Client: The target is a WYL domain-containing protein from Neorhizobium, or possibly one domain of it.

Its sequence: MRKISYPNIIIGAIERRRIIELRYKDVRRRVRPHILGYVGEGALALSAWQVAGTGSGWRLFHVDDIGDLTETEAGFRSPARGYNPNDPAFSRIIERL

The starting antibody Fv: VH: EVQLVQSGAEVKKPGASVKVSCKASGYTSKNYGFHWVRQAPGQGLEWIGGILPDIGLTVYRRKFQGRVTMTADTSTSTVYMELSSLRSEDTAVYYCARDTNRGYLDVWGQGTLVTVSS VL: DVQVTQSPSSLSASVGDRVTITCRSSQSLLLSSSRNQLSWYLHKPGKAPQLLIYEASKRASGVPDRFSGSGSGTDFTLTISSLQPEDFATYYCMQNLLITLTFGQGTKVEIK

Predicted structure:
Amino acid sequence: MRKISYPNIIIGAIERRRIIELRYKDVRRRVRPHILGYVGEGALALSAWQVAGTGSGWRLFHVDDIGDLTETEAGFRSPARGYNPNDPAFSRIIERL
Amino acid sequence: EVQLVQSGAEVKKPGASVKVSCKASGYTSKNYGFHWVRQAPGQGLEWIGGILPDIGLTVYRRKFQGRVTMTADTSTSTVYMELSSLRSEDTAVYYCARDTNRGYLDVWGQGTLVTVSS
Amino acid sequence: DVQVTQSPSSLSASVGDRVTITCRSSQSLLLSSSRNQLSWYLHKPGKAPQLLIYEASKRASGVPDRFSGSGSGTDFTLTISSLQPEDFATYYCMQNLLITLTFGQGTKVEIK
Repeated sequence: MRKISYPNIIIGAIERRRIIELRYKDVRRRVRPHILGYVGEGALALSAWQVAGTGSGWRLFHVDDIGDLTETEAGFRSPARGYNPNDPAFSRIIERL
Repeated sequence: EVQLVQSGAEVKKPGASVKVSCKASGYTSKNYGFHWVRQAPGQGLEWIGGILPDIGLTVYRRKFQGRVTMTADTSTSTVYMELSSLRSEDTAVYYCARDTNRGYLDVWGQGTLVTVSS
Repeated sequence: DVQVTQSPSSLSASVGDRVTITCRSSQSLLLSSSRNQLSWYLHKPGKAPQLLIYEASKRASGVPDRFSGSGSGTDFTLTISSLQPEDFATYYCMQNLLITLTFGQGTKVEIK
């Protein structure tokens, strides 16, 4: 229930190219959101480039496990290195850069 | 067998609103989406928008943003489309269709004719 | 936005003819190695649209063998190997790479 707004927040951040903050496995993270979509048999997931938290690089976040999601005012201009807009992890894409 | 049954034809004046229903029967709930597609006389199929009830997401074609609202009542397996500020060019047959988890539209409703005339 | 464009917009054919309709996408529709996010629909006046082909080449349940789909990436083809009287209809391709679906303009197949 509390997470029902998260897909729309993520979509907006992708469209506006804004960094989002989130808690995942008890660690606060700052990430550049790139793809929101379904993985596997229907889990909703976010592919993002992490800039702060447990290190940097590509991460796949299951949206059901995300907490304290907020869009920041910080932006990014271009996709992160190694971005694949047709990432094979996704069976269906809702929004992407 | 899954069936989508839509509400009956509507006649409306310009400026009014219309709400079309689409009841799904004969299936077990899954991560299905529902879409609304219309065909105006002499025109092709036009996607209006969709709803993914399991994640609370609605997405509308930009042309309809601000005039369309899609809702779902999961207790009755019914989805709705409301289109406001109707104009004559909104005269069309409106279809609901089931989106599989893979995005293609495998089941379609019978269509609802909406006529907008002065 | 992902756009798809069909060709031709209409054609005339006789029963028994081989019919080919093309669909071109503004972006690659290939997702997860072999899954192209393109489907084909048949639509007759007064009837609901009917799914024919999904994932570019897979025939939907109950669709006769004379219908086949091919192509990958940006270029796709629907083929009717031997046109039957019930096949006179308008055919649409649709991209479903994104949740925001896009139909082609349609190809009307008419009796010659």

Where is the site?

Consultant: It centres on the target's strand from Ser91 to Arg96, with the preceding loop, Tyr38, Leu44 and a helix near the N-terminus. Structures and binding outcomes here are all computed, and none is measured. Binder residues are marked heavy or light, and unmarked ones are the target's. Numbering is sequential along each chain, and the template is the best design so far.

Client: Take serine in place of heavy Asp99, which forms a salt bridge with Arg92. Is the prediction a stronger binder, a weaker binder or no change?

Consultant: A weaker binder, so the template stays. No reliable pose emerges, but losing the charge pair is a plausible cause.

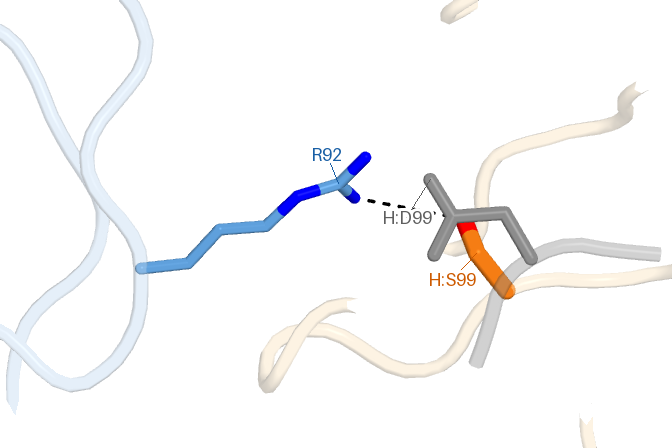
Serine (orange) in place of heavy Asp99 (gray), with target Arg92 (blue). Here and below, any dashes link polar atoms that lie close in one sampled model; the description keeps to bonds found in a majority of the models.

Client: One variant has glycine in place of heavy Asn31, lysine in place of light Leu98 and valine in place of light Ile99. The asparagine grazes Glu41, the leucine rests on Ile93 and Arg96, and the isoleucine lies against Ile94 while pairing backbones with Ile93. Which way, if any, does predicted binding move?

Consultant: Upward, and all three mutations enter the template. Light Lys98 lies against Glu95 and forms a salt bridge with it. Light Val99 touches Ile94 and now pairs backbones with it, heavy Gly31 has no steady contact, and light Arg35 meets Ser91. The new charge pair may help, but no mutation is isolated.

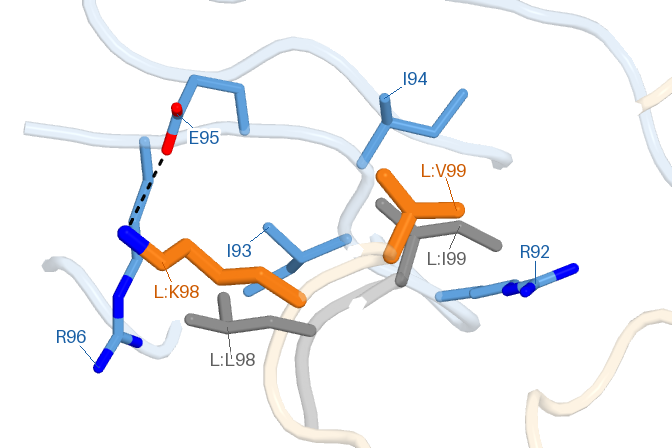
Lysine and valine in place of light Leu98 and Ile99, with target Arg92 to Arg96.

Client: Consider phenylalanine in place of heavy Leu52, which brushes Tyr38, Arg92 and Ile94, and tyrosine in place of light Leu30, whose backbone hydrogen-bonds to Asn86. How is the computed favourability of binding affected?

Consultant: It goes up, and both carry forward. The phenylalanine only skims Tyr38 and Arg92, the tyrosine skims Asn86, and light Arg35 stops packing against Ser91. These contacts don't explain the gain.

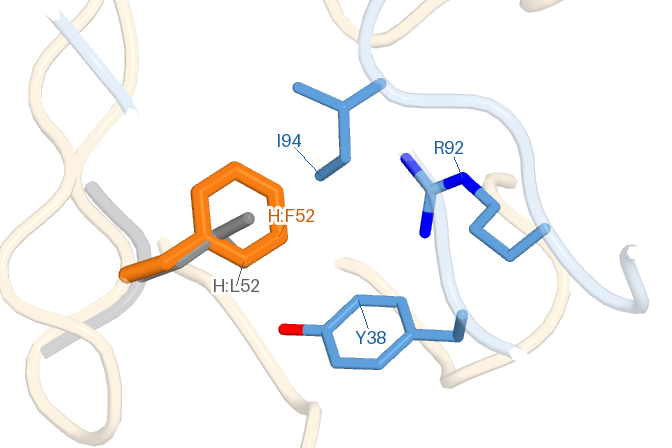
Phenylalanine in place of heavy Leu52, with target Tyr38, Arg92 and Ile94.

Client: What about tryptophan in place of heavy Phe52, which skims Tyr38 and Arg92: stronger, weaker or unchanged?

Consultant: Weaker in the prediction, so phenylalanine stays. Tryptophan makes the same faint contacts, and perhaps its larger ring simply fits less well.

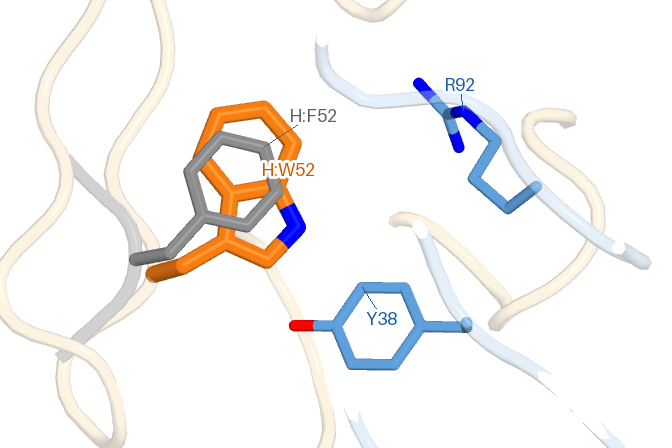
Tryptophan in place of heavy Phe52, with target Tyr38 and Arg92.

Client: In what direction, if any, does arginine in place of light Thr100, which has no steady target contact, move modelled binding?

Consultant: Upward, and it joins the template. Light Arg100 forms a salt bridge with Glu15, and heavy Arg62 in the framework gains one too. Pairing with this acidic helix residue probably supplies an extra anchor.

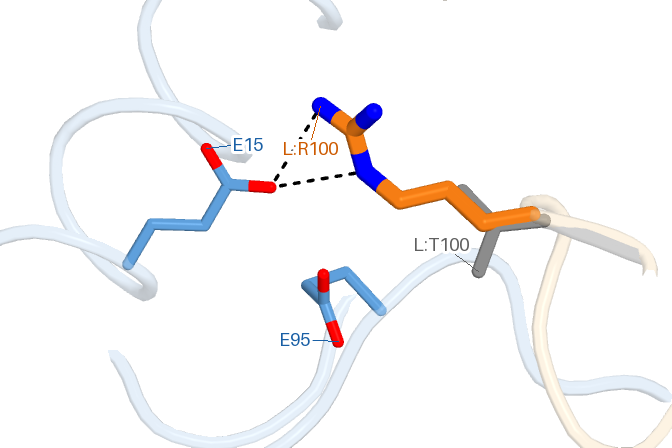
Arginine in place of light Thr100, with target Glu15 and Glu95.

Client: Light Arg35 hydrogen-bonds to the Ser91 backbone. How does lysine in its place affect predicted favourability?

Consultant: It is about the same, and the template keeps arginine. Lysine finds no steady partner. Light Ser32 leaves Pro88 and hydrogen-bonds to Asn86, while light Ser33 bonds to the Phe90 backbone, so the loop may compensate.

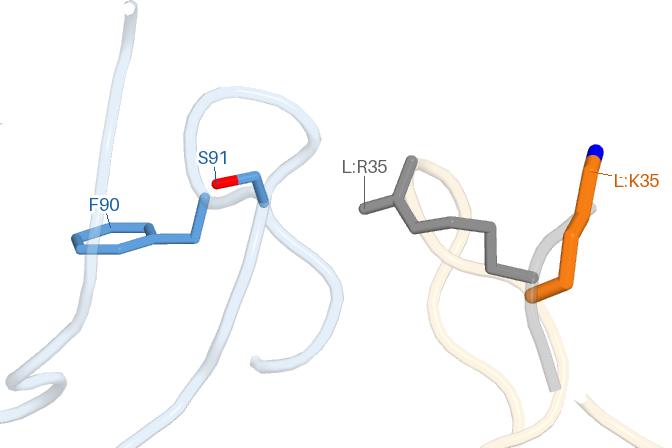
Lysine in place of light Arg35, with target Phe90 and Ser91.

Client: How would you sort a variant with arginine in place of heavy Asn101, which grazes Arg92, and histidine in place of light Asn96, which has no lasting contact?

Consultant: Essentially no predicted change, and neither is kept. The arginine still only grazes Arg92 and the histidine engages nothing, though light Lys98 gains a hydrogen bond to the Arg96 backbone. Both mutated positions seem peripheral.

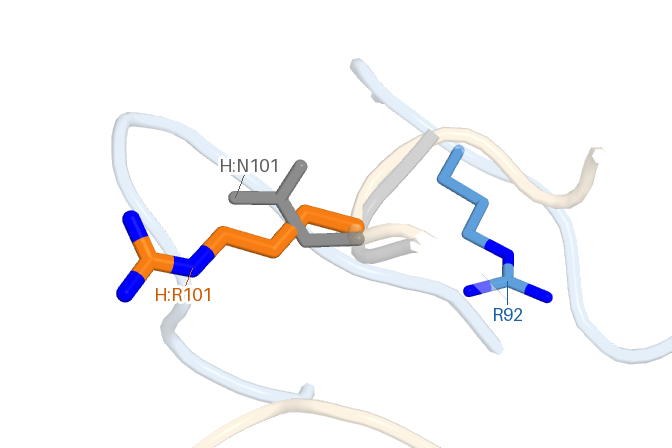
Arginine in place of heavy Asn101, with target Arg92.

Client: Take valine in place of light Gln37, which has no stable contact, and threonine in place of light Lys98, the partner of Glu95. Where does expected binding go?

Consultant: Sharply downward, so the template stands. Valine stays unengaged, and threonine only brushes Ile93, Ile94 and Arg96. Losing the salt bridge is a likely contributor, although the two mutations aren't separated.

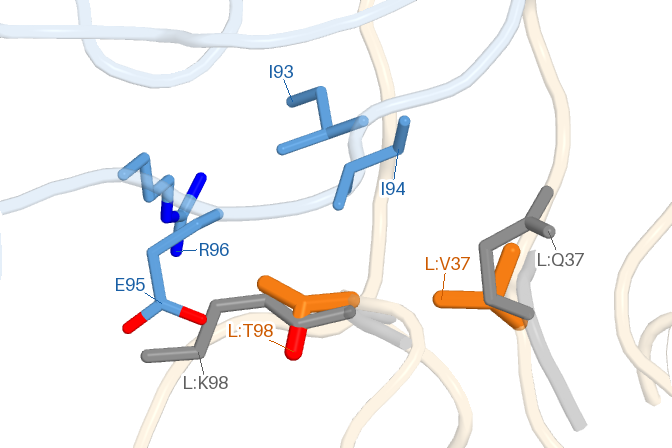
Threonine and valine in place of light Lys98 and Gln37, with target Ile93 to Arg96.

Client: What happens to favourability with glutamine in place of light Leu31, which rests on Ile93, and phenylalanine in place of light Lys98, paired with Glu95?

Consultant: It is predicted to hold about level, and neither is adopted. Glutamine hydrogen-bonds to the Phe90 backbone, and phenylalanine lies against Ile93 and Arg96. Light Gln27, Gln37 and Leu97 gain hydrogen bonds to the strand, possibly offsetting the lost salt bridge and lost heavy-chain contacts with Ser5, Pro7 and Asn8.

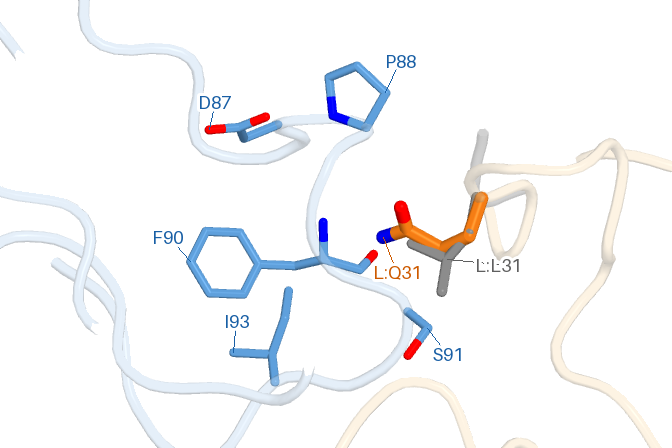
Glutamine in place of light Leu31, with the old binder laid onto the new pose near target Phe90, Ser91 and Ile93.

Client: And glutamate in place of heavy Asp99, the partner of Arg92: stronger, weaker or no change?

Consultant: A far weaker predicted binder, so aspartate stays. The salt bridge survives, but heavy Thr100 loses its backbone hydrogen bond to Arg92, and heavy Leu57 trades Ile94 for Asn8. The extra methylene probably displaces neighbouring contacts, so charge alone seems insufficient.

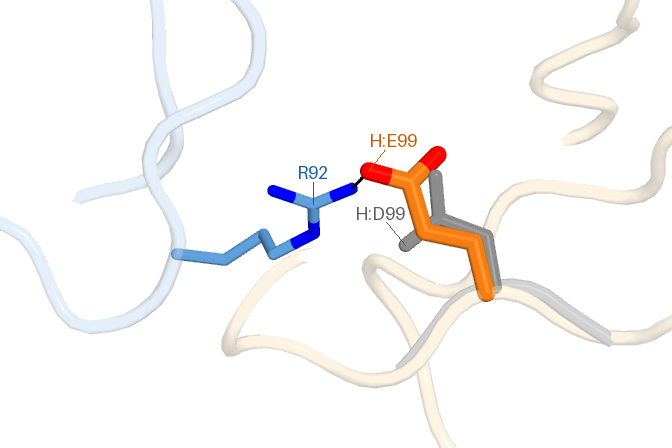
Glutamate in place of heavy Asp99, with the old binder laid onto the new pose beside target Arg92.

Client: A variant has leucine in place of heavy Phe52, aspartate in place of light Tyr30 and arginine in place of light Lys98. In the template these respectively rest on Arg92, graze Asn86 and pair with Glu95. Does modelled binding move?

Consultant: Steeply downward, and none is kept. Leucine sits against Tyr38, aspartate grazes Asn86, and arginine leaves Glu95 to lie against the similarly charged Arg96. Heavy-chain contacts with Ser5, Pro7 and Asn8 also go. Repulsion may contribute, but the blame can't be divided.

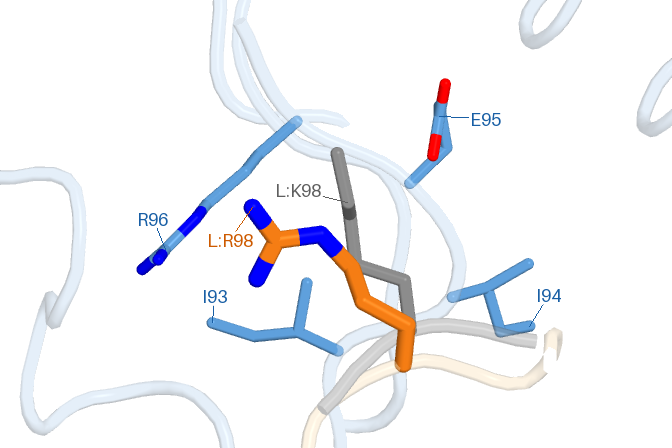
Arginine in place of light Lys98, with target Ile93 to Arg96.

Client: Suppose arginine in place of light Lys98 comes with phenylalanine in place of light Tyr30, starting from those same contacts. How does computed favourability respond?

Consultant: It goes down, leaving the template as it is. Phenylalanine still grazes Asn86. Arginine keeps the Glu95 bridge here but sits near Arg96, which again suggests repulsion without isolating it.

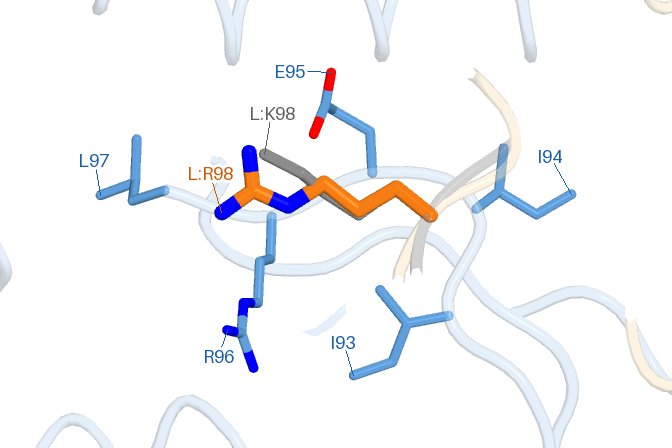
Arginine in place of light Lys98, with target Ile93 to Leu97.

Client: Which bin fits methionine in place of heavy Ile55, which touches Leu44, plus tyrosine in place of light Lys98, which bridges to Glu95?

Consultant: Much weaker, by prediction, and both are dropped. Methionine reaches Tyr38 as well as Leu44, while tyrosine lies against Ile93 and Arg96 and hydrogen-bonds to the latter. The pose shifts, and both the Glu95 bridge and heavy Arg62's bridge to Glu15 disappear, probably outweighing the added packing.

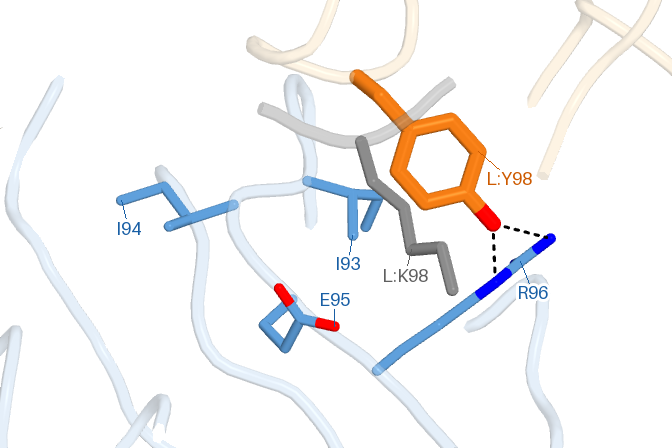
Tyrosine in place of light Lys98, with target Ile93 to Arg96.

Client: Which way, if any, does arginine in place of light Tyr30, which just reaches Asn86, push predicted binding?

Consultant: It stays about put, and tyrosine remains. Arginine touches Asn86 just as faintly, so this side chain seems to contribute little directly.

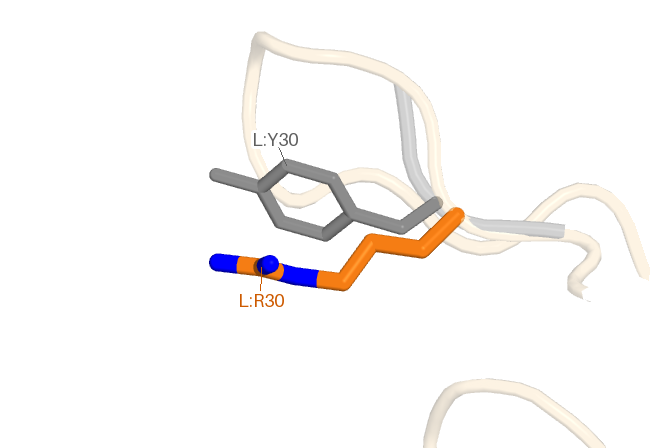
Arginine in place of light Tyr30, with no target residue close enough to draw.

Client: Consider glutamine in place of heavy Asp99, which bridges to Arg92, and tryptophan in place of heavy Gly103, which brushes it. How is expected favourability affected?

Consultant: It falls a long way, so neither is kept. Glutamine only grazes Arg92, while tryptophan presses against Arg92 and Ile93 and hydrogen-bonds to the Ile93 backbone. The pose shifts, with heavy Leu57 leaving Ile94 and light Ser32 leaving Pro88. Lost charge, added bulk or both could be responsible.

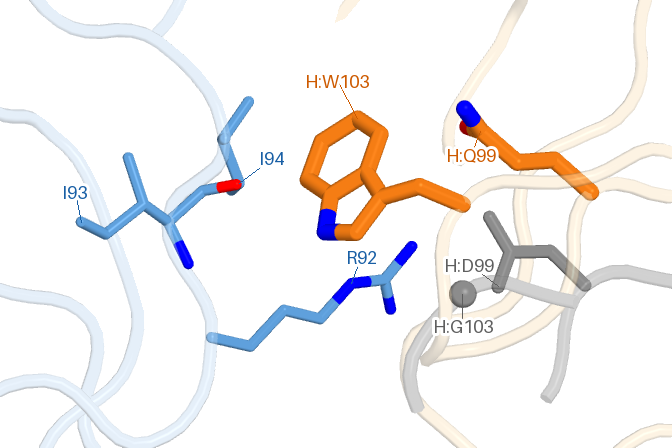
Tryptophan and glutamine in place of heavy Gly103 and Asp99, with target Arg92 to Ile94.

Client: Which design comes out best overall?

Consultant: The template carrying heavy Gly31 and Phe52 with light Tyr30, Lys98, Val99 and Arg100. It is predicted to bind far better than the start, with moderate confidence in its interface.

Its sequence: VH: EVQLVQSGAEVKKPGASVKVSCKASGYTSKGYGFHWVRQAPGQGLEWIGGIFPDIGLTVYRRKFQGRVTMTADTSTSTVYMELSSLRSEDTAVYYCARDTNRGYLDVWGQGTLVTVSS VL: DVQVTQSPSSLSASVGDRVTITCRSSQSLYLSSSRNQLSWYLHKPGKAPQLLIYEASKRASGVPDRFSGSGSGTDFTLTISSLQPEDFATYYCMQNLKVRLTFGQGTKVEIK

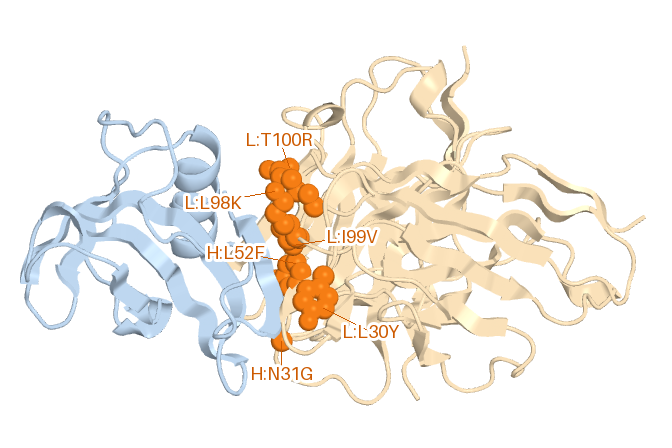
The final complex, with the target pale blue, the binder pale orange and side chains that differ from the start as orange spheres.

Client: What does this target want from a binder?

Consultant: The predictions favour matched charges around a hydrophobic centre: a short acid, aspartate, at heavy 99 for Arg92, lysine at light 98 for Glu95, and arginine at light 100, alongside heavy Arg62, for Glu15. Aliphatic side chains at heavy 55 and 57 and light 31 and 99 cover Leu44, Ile11, Ile93 and Ile94, with light 99 also pairing backbones with the strand. Phenylalanine is favoured at heavy 52.

They argue against lengthening or neutralising heavy Asp99, and against tryptophan at heavy 52. Variants replacing light Lys98, always alongside other mutations, at best break even. Extra packing appears a poor trade when it shifts the pose and costs a salt bridge.